Interviewer: The target is a cupin domain-containing protein, or possibly one domain of it. Where does the nanobody sit?

Designer: On several strands, the neighboring loops and a short stretch of helix. All structures and binding effects here are predictions, not measurements, and may be mistaken.

Interviewer: The target sequence is: MSDATGVHATLADFDETGLALDEAIWREAEWGEMRVGYETYLQDFDDAPLLKGLPNDRCQCPHWGYLLSGRMTVLYADHEEVVEAGEIYYMAPDHTIEIDAGTVLIEFSPKDEFRKTAEVGERNLAELEDKQRETER

The starting nanobody, numbered sequentially along its chain, is: QLQLVESGGGLVQPGGSLRLSCEASGFIDFIDANYWYRQAPGKQRELVAFIFDNGNTGYADSVKGRFTISRDNAKNTVYLQMNSLRPEDTAIYYCVTLALVGGGYGLYWGKGTPVTVSS

Here is the predicted structure of the unmutated complex.
Amino acid sequence: MSDATGVHATLADFDETGLALDEAIWREAEWGEMRVGYETYLQDFDDAPLLKGLPNDRCQCPHWGYLLSGRMTVLYADHEEVVEAGEIYYMAPDHTIEIDAGTVLIEFSPKDEFRKTAEVGERNLAELEDKQRETER
Amino acid sequence: QLQLVESGGGLVQPGGSLRLSCEASGFIDFIDANYWYRQAPGKQRELVAFIFDNGNTGYADSVKGRFTISRDNAKNTVYLQMNSLRPEDTAIYYCVTLALVGGGYGLYWGKGTPVTVSS
């Protein structure tokens, strides 16, 4: 007999060495094949500038999640959807997001596809910071 | 209703120290995290430090080694010890709390306490 091994946690047990930006604090873990995120947005956040270079300049990673607080707008090529506190969501590939300050959410994403988006985002963030230094002369 | 009150700000000379306090009052089910943000005139808010319920902390690079966040759970009070202060630390400092209140999670901001580092 082979028992499946699972994991359970409170939100406080998530890895706090995750990414911390002025706009957002991310706690995250990898459980099985999924990235599990506990994300807090303390300022308005728009991911579109960070997605340049991905297909259609949009995130191709699907997400499943739940908004604990706040509001998020998911933008697709031909429409948008608003997710409010208390709603469970599925976010299809080929999207960008705008998140209102005050938003708290948990989100599940396939880990390998999530990393592809994250790597592009990190590169774009570094380039935006370099470009800002050049224009501040 | 959850209220956050910062105190301990003021005028200090470069190299000096201040200790900020943030006391939470009202009905609170659970405090998950506490944060300090600051905003200088004409600038965007920036994260200074955080402390999670499990005790984990983090700091902005600009303050690491000089500032220490701590928390007294019995008093629902968060502190920011600021040492070796520099003129660029001049800002309004805000405490922010992620808390479960009446079954709903929310982010709560204090009104801010000004800190001026000047000769």

That is our first baseline, and each mutant is made from the best design so far. Would Y35L change how it binds?

Designer: Yes, it is predicted to bind far more weakly. Binder Y35, in CDR1, rests against target I25 and L42, and with leucine no reliable binding arrangement emerges. Leucine is hydrophobic too, but probably lacks the ring's reach.

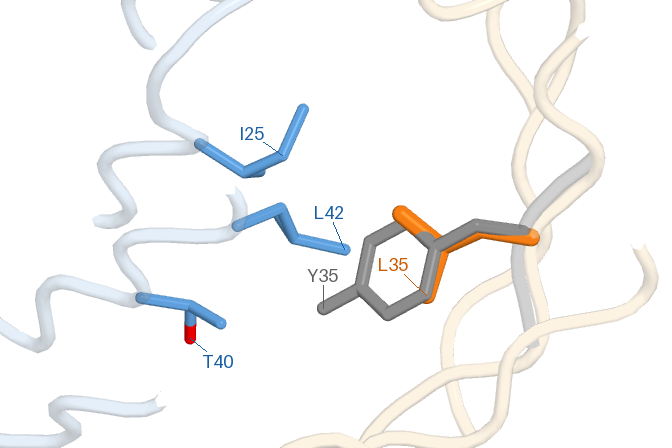
Y35L is overlaid on the baseline pose, with the old side chain gray, the new one orange and target I25, T40 and L42 blue. The close-ups each come from a single predicted structure, whose polar contacts are dashed; the text follows the consensus of the predictions, so the two can differ.

Interviewer: Would you call F52S a stronger or weaker binder?

Designer: Much weaker, as modelled. This CDR2 phenylalanine lies against target I25 and R27. Small, polar serine presumably leaves that surface uncovered, and the mutant's placement becomes uncertain.

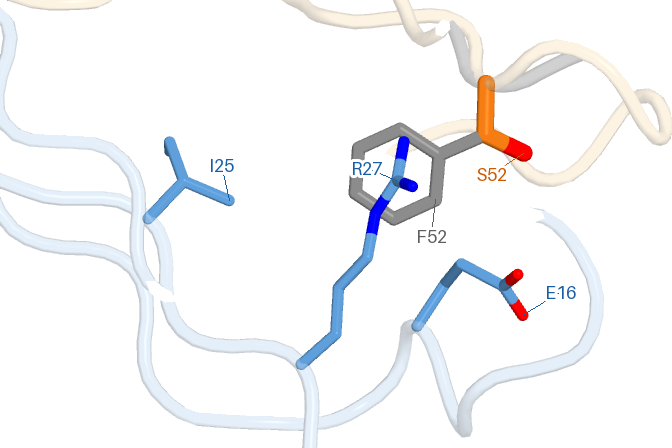
F52S is overlaid on the baseline pose near target E16, I25 and R27.

Interviewer: Does N56D+L98I lose affinity?

Designer: Yes, a large loss is predicted, with no dependable pose. Beforehand, binder N56 in CDR2 has no lasting contact, and L98 in CDR3 only grazes target Y38, T40 and V104. Those contacts don't explain the loss, and neither swap can be blamed alone.

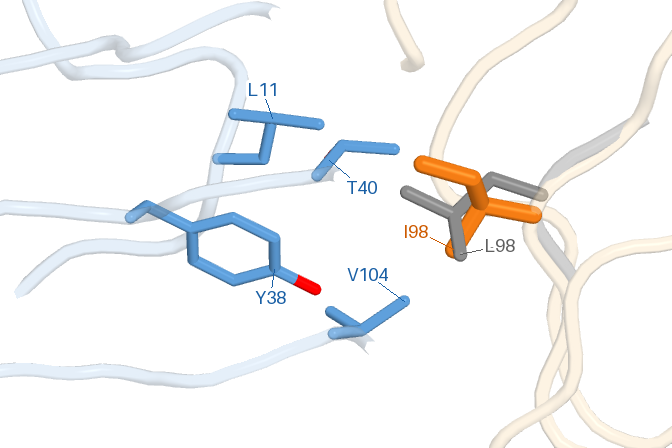
L98I is shown with target L11, Y38, T40 and V104.

Interviewer: True or false: F52Y binds less well than the baseline.

Designer: True, far less well in the prediction. Tyrosine adds only a hydroxyl, yet the complex no longer settles clearly. Perhaps the spot beside target I25 and R27 cannot accommodate a polar tip.

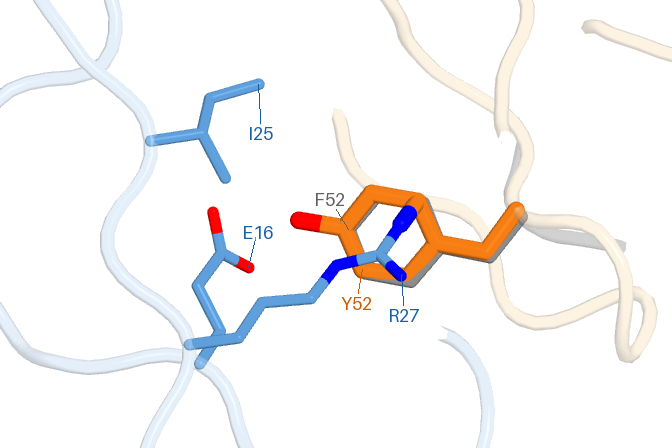
F52Y is shown with target E16, I25 and R27.

Interviewer: Would L107T bind any differently?

Designer: Yes, computed binding is much weaker, and the pose is uncertain. Binder L107, in CDR3, nestles against target T40, L42 and G102. Threonine is probably too short and polar to fill that space.

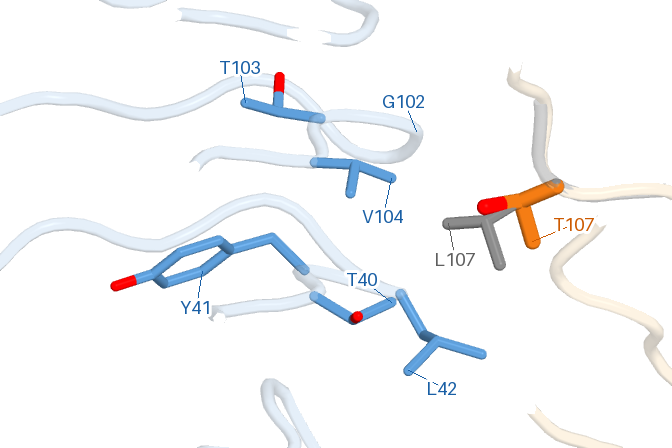
L107T is overlaid on the baseline pose near target T40, L42, G102 and V104.

Interviewer: Is Y35I stronger or weaker?

Designer: Weaker, by prediction. The mutant cannot be placed reliably, which suggests that isoleucine also fails to replace the ring across target I25 and L42.

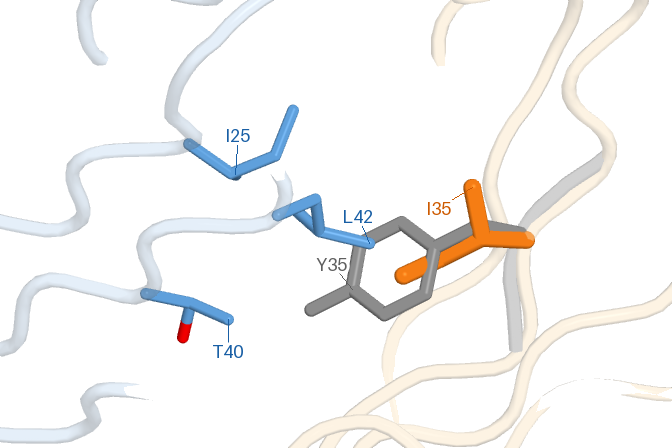
Y35I is overlaid on the baseline pose near target I25, T40 and L42.

Interviewer: Does F50M cost affinity?

Designer: Yes, predicted affinity falls sharply. Binder F50, in CDR2, presses on target I25, while methionine gives no convincing pose. A flexible chain may be a poor substitute for a flat, rigid face.

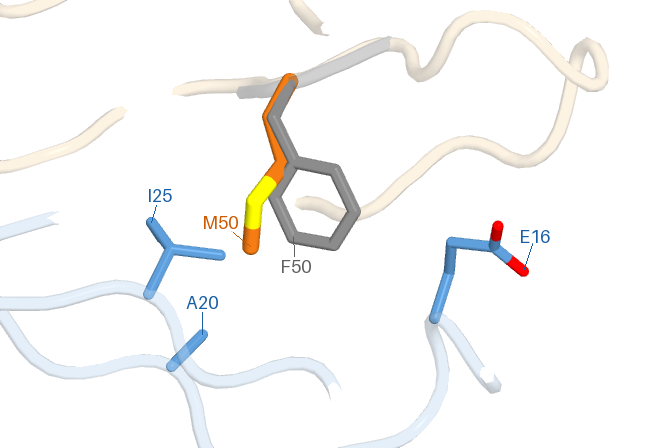
F50M is overlaid on the baseline pose near target E16, A20 and I25.

Interviewer: True or false: L107M weakens binding.

Designer: True, and the expected drop is large, with no trustworthy pose. Methionine stays nonpolar, so I infer that shape also matters against target T40, L42 and G102. The starting design remains the baseline.

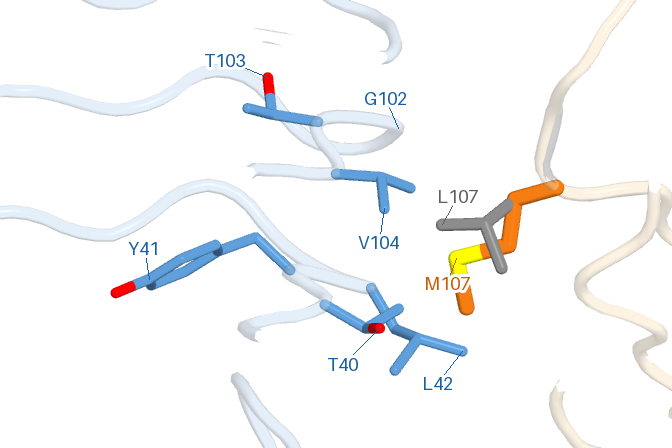
L107M is overlaid on the baseline pose near target T40, L42, G102 and V104.

Interviewer: Would N54G make a difference?

Designer: Yes, it is predicted to bind far more strongly. This CDR2 position gives up a hydrogen bond to the backbone of target A12, and glycine makes no stable contact, but binder F52 gains packing against target D15. Glycine's backbone freedom may let the loop settle better. N54G joins the baseline.

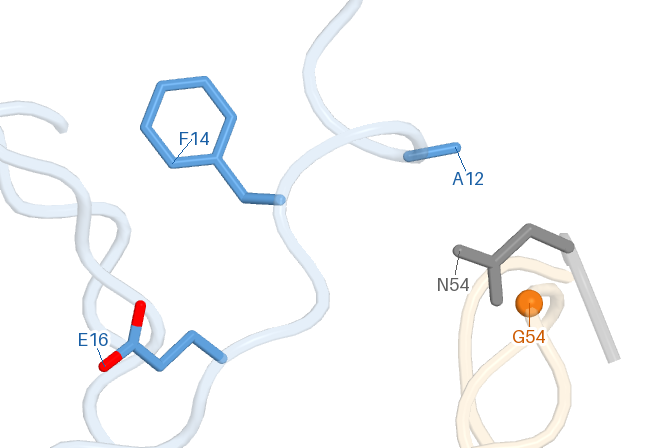
N54G is shown with target A12, F14 and E16.

Interviewer: Would you call Y105A stronger or weaker?

Designer: Much weaker, as computed. In the current baseline, this CDR3 tyrosine leans on target L11. Alanine only brushes target L68, and the nanobody sits differently, so the ring may help set its orientation.

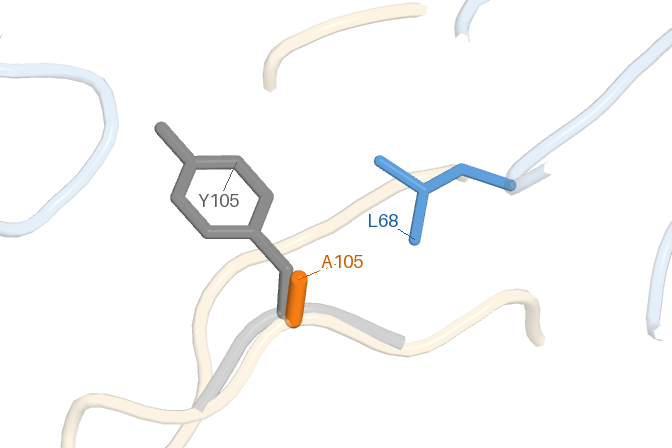
Y105A is shown near target L68, with the old binder overlaid on the new pose.

Interviewer: Does D32W+A33W lose affinity?

Designer: Yes, the modelled loss is large, and the pose becomes unreliable. In CDR1, D32 forms a salt bridge with target R27, hydrogen-bonds to target Y38 and touches target A12, while binder A33 just reaches R27. Two tryptophans remove the charge and probably crowd the site, though their effects can't be separated.

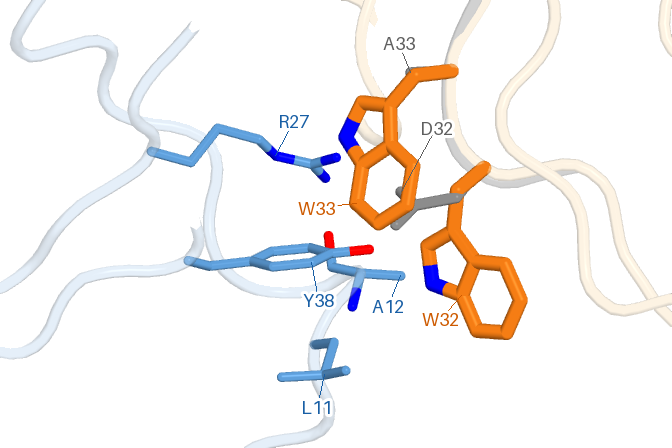
D32W+A33W is overlaid on the baseline pose near target L11, A12, R27 and Y38.

Interviewer: True or false: D53A+N56S binds less well than the baseline.

Designer: False, it is predicted to bind better. Binder N56 already touches target D15 and hydrogen-bonds to its backbone. Serine keeps both contacts and adds hydrogen bonds to D15 from its own side chain and backbone. Nearby in CDR2, D53 has no consistent partner, while alanine skims target A12. The added bonds may explain the gain, but neither swap is isolated. Both carry forward.

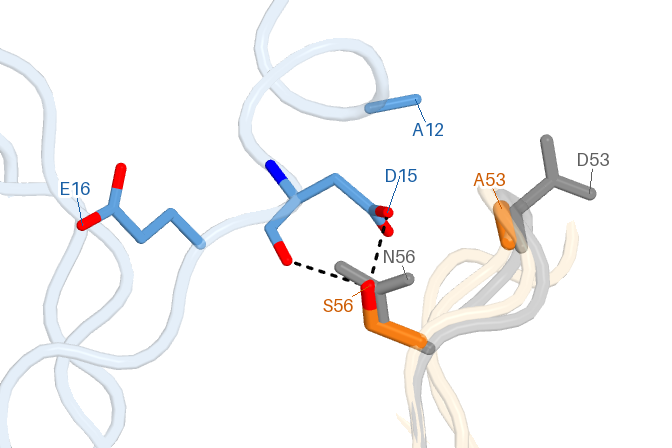
D53A+N56S is shown with target A12, D15 and E16.

Interviewer: Would S56R alter binding?

Designer: Yes, it is expected to weaken it. Arginine still touches target D15 and gains a salt bridge with target E16, but serine's hydrogen bonds disappear. A charge pair on a long, flexible chain seems worth less than those close bonds.

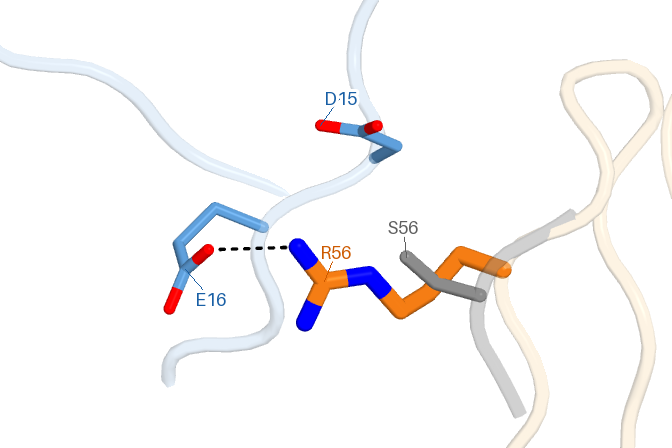
S56R is shown with target D15 and E16.

Interviewer: Is L98E a stronger or weaker binder?

Designer: Weaker, in the prediction. Leucine lightly touches target R27, Y38, T40 and V104, whereas glutamate forms a salt bridge with R27 and hydrogen-bonds to Y38 and T40. Binder D32 and Y35 gain hydrogen bonds too, but D32 loses its own bridge to R27, and binder F30 leaves target A12. The two acids may compete for one arginine, and burying a charge is costly.

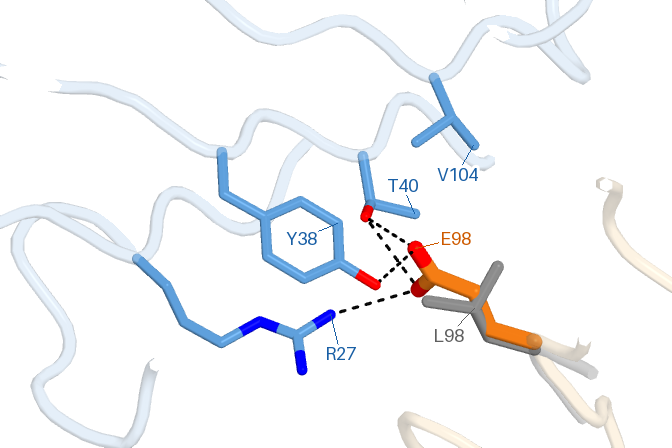
L98E is shown with target R27, Y38, T40 and V104.

Interviewer: Does L107I lose affinity?

Designer: No, it gains predicted affinity. Isoleucine keeps the packing against target T40, L42 and G102 and adds V104. It matches leucine in size and nonpolar character, so its earlier branch apparently fits these strands better. L107I enters the baseline.

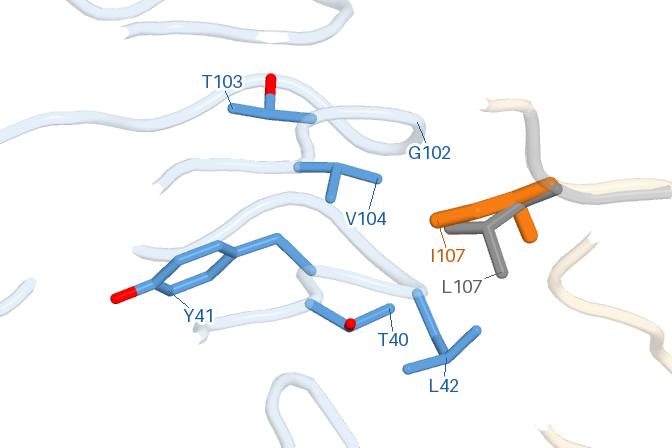
L107I is shown with target T40, L42, G102 and V104.

Interviewer: True or false: Y35V weakens binding.

Designer: True, by a wide computed margin. Valine keeps target I25 but loses target L42. Elsewhere, binder L47 shifts from target I25 to A20, and binder D32 loses target A12. New contacts from binder L98 and Y105 to target T40 and Y38, respectively, apparently don't compensate. Again, tyrosine's span seems important.

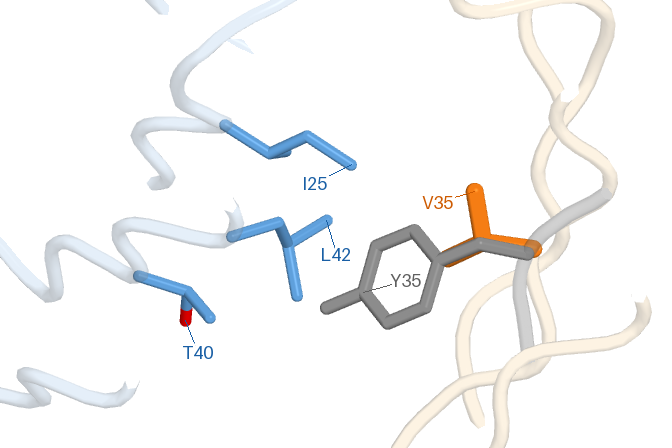
Y35V is shown with target I25, T40 and L42.

Interviewer: Would L98W bind any differently?

Designer: Yes, far more weakly, as modelled. In place of leucine's light contacts, tryptophan hydrogen-bonds to target Y38 and presses against target L68, S69 and V104. However, binder D32, Y37 and I107 lose their packing with target A12, D22 and T40, respectively. Its bulk probably pushes other parts of the interface apart.

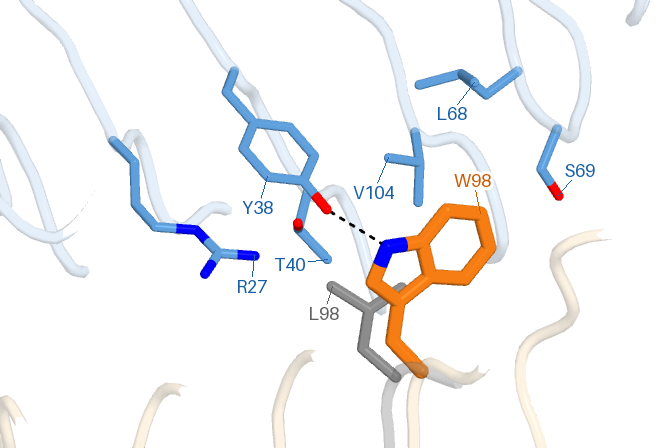
L98W is shown with target R27, Y38, T40, L68, S69 and V104.

Interviewer: Would you call A53F stronger or weaker?

Designer: Neither, as predicted binding is comparable. Phenylalanine turns a glancing contact with target A12 into fuller packing without a clear benefit, so the baseline keeps alanine.

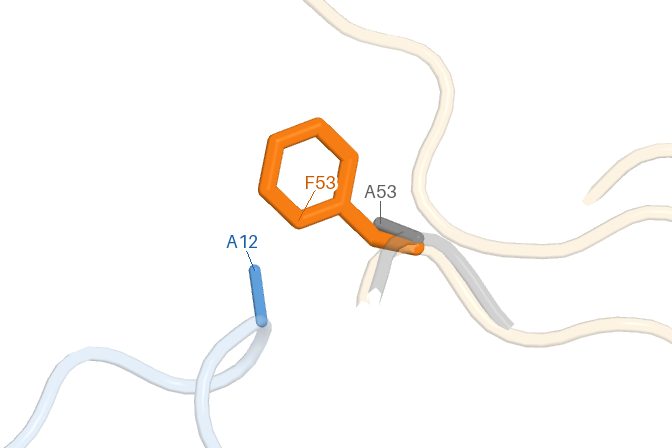
A53F is shown with target A12.

Interviewer: Which design comes out best overall?

Designer: D53A+N54G+N56S+L107I, which has a confidently modelled interface and is predicted to bind far better than the start.

Its sequence is: QLQLVESGGGLVQPGGSLRLSCEASGFIDFIDANYWYRQAPGKQRELVAFIFAGGSTGYADSVKGRFTISRDNAKNTVYLQMNSLRPEDTAIYYCVTLALVGGGYGIYWGKGTPVTVSS

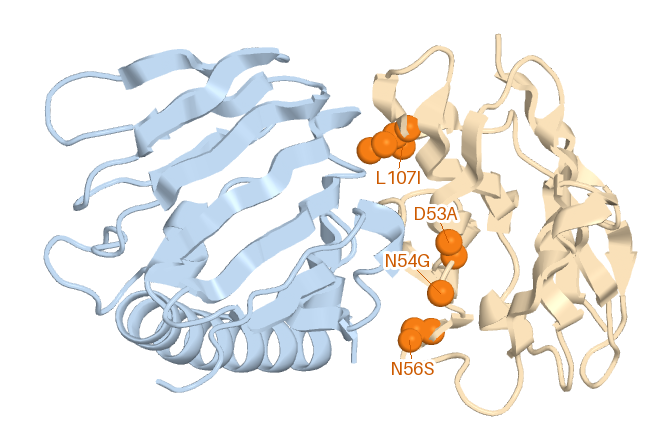
The final complex shows the target in pale blue and the binder in pale orange, with side chains that differ from the start as orange spheres.

Interviewer: What does this target want from a binder?

Designer: The predictions favor aromatic cover for target I25, using phenylalanines at binder 50 and 52 and a tyrosine at 35 that also reaches target L42. They favor isoleucine at binder 107 against target T40, L42, G102 and V104, and tyrosine at 105 against target L11. Binder V96 and the framework's Y37, R45, L47 and W109 also make contact, though no swap tests them.

For polar contacts, the favored design pairs an acidic binder D32 with target R27 and Y38, and a small, hydrogen-bonding S56 with target D15. Binder position 54 does better as glycine, while 53 accepts alanine or phenylalanine. The predictions argue against replacing the key rings, adding a hydroxyl at 52, putting arginine at 56, using threonine or methionine at 107, or placing acid or bulk at 98, where new contacts come at the expense of existing ones.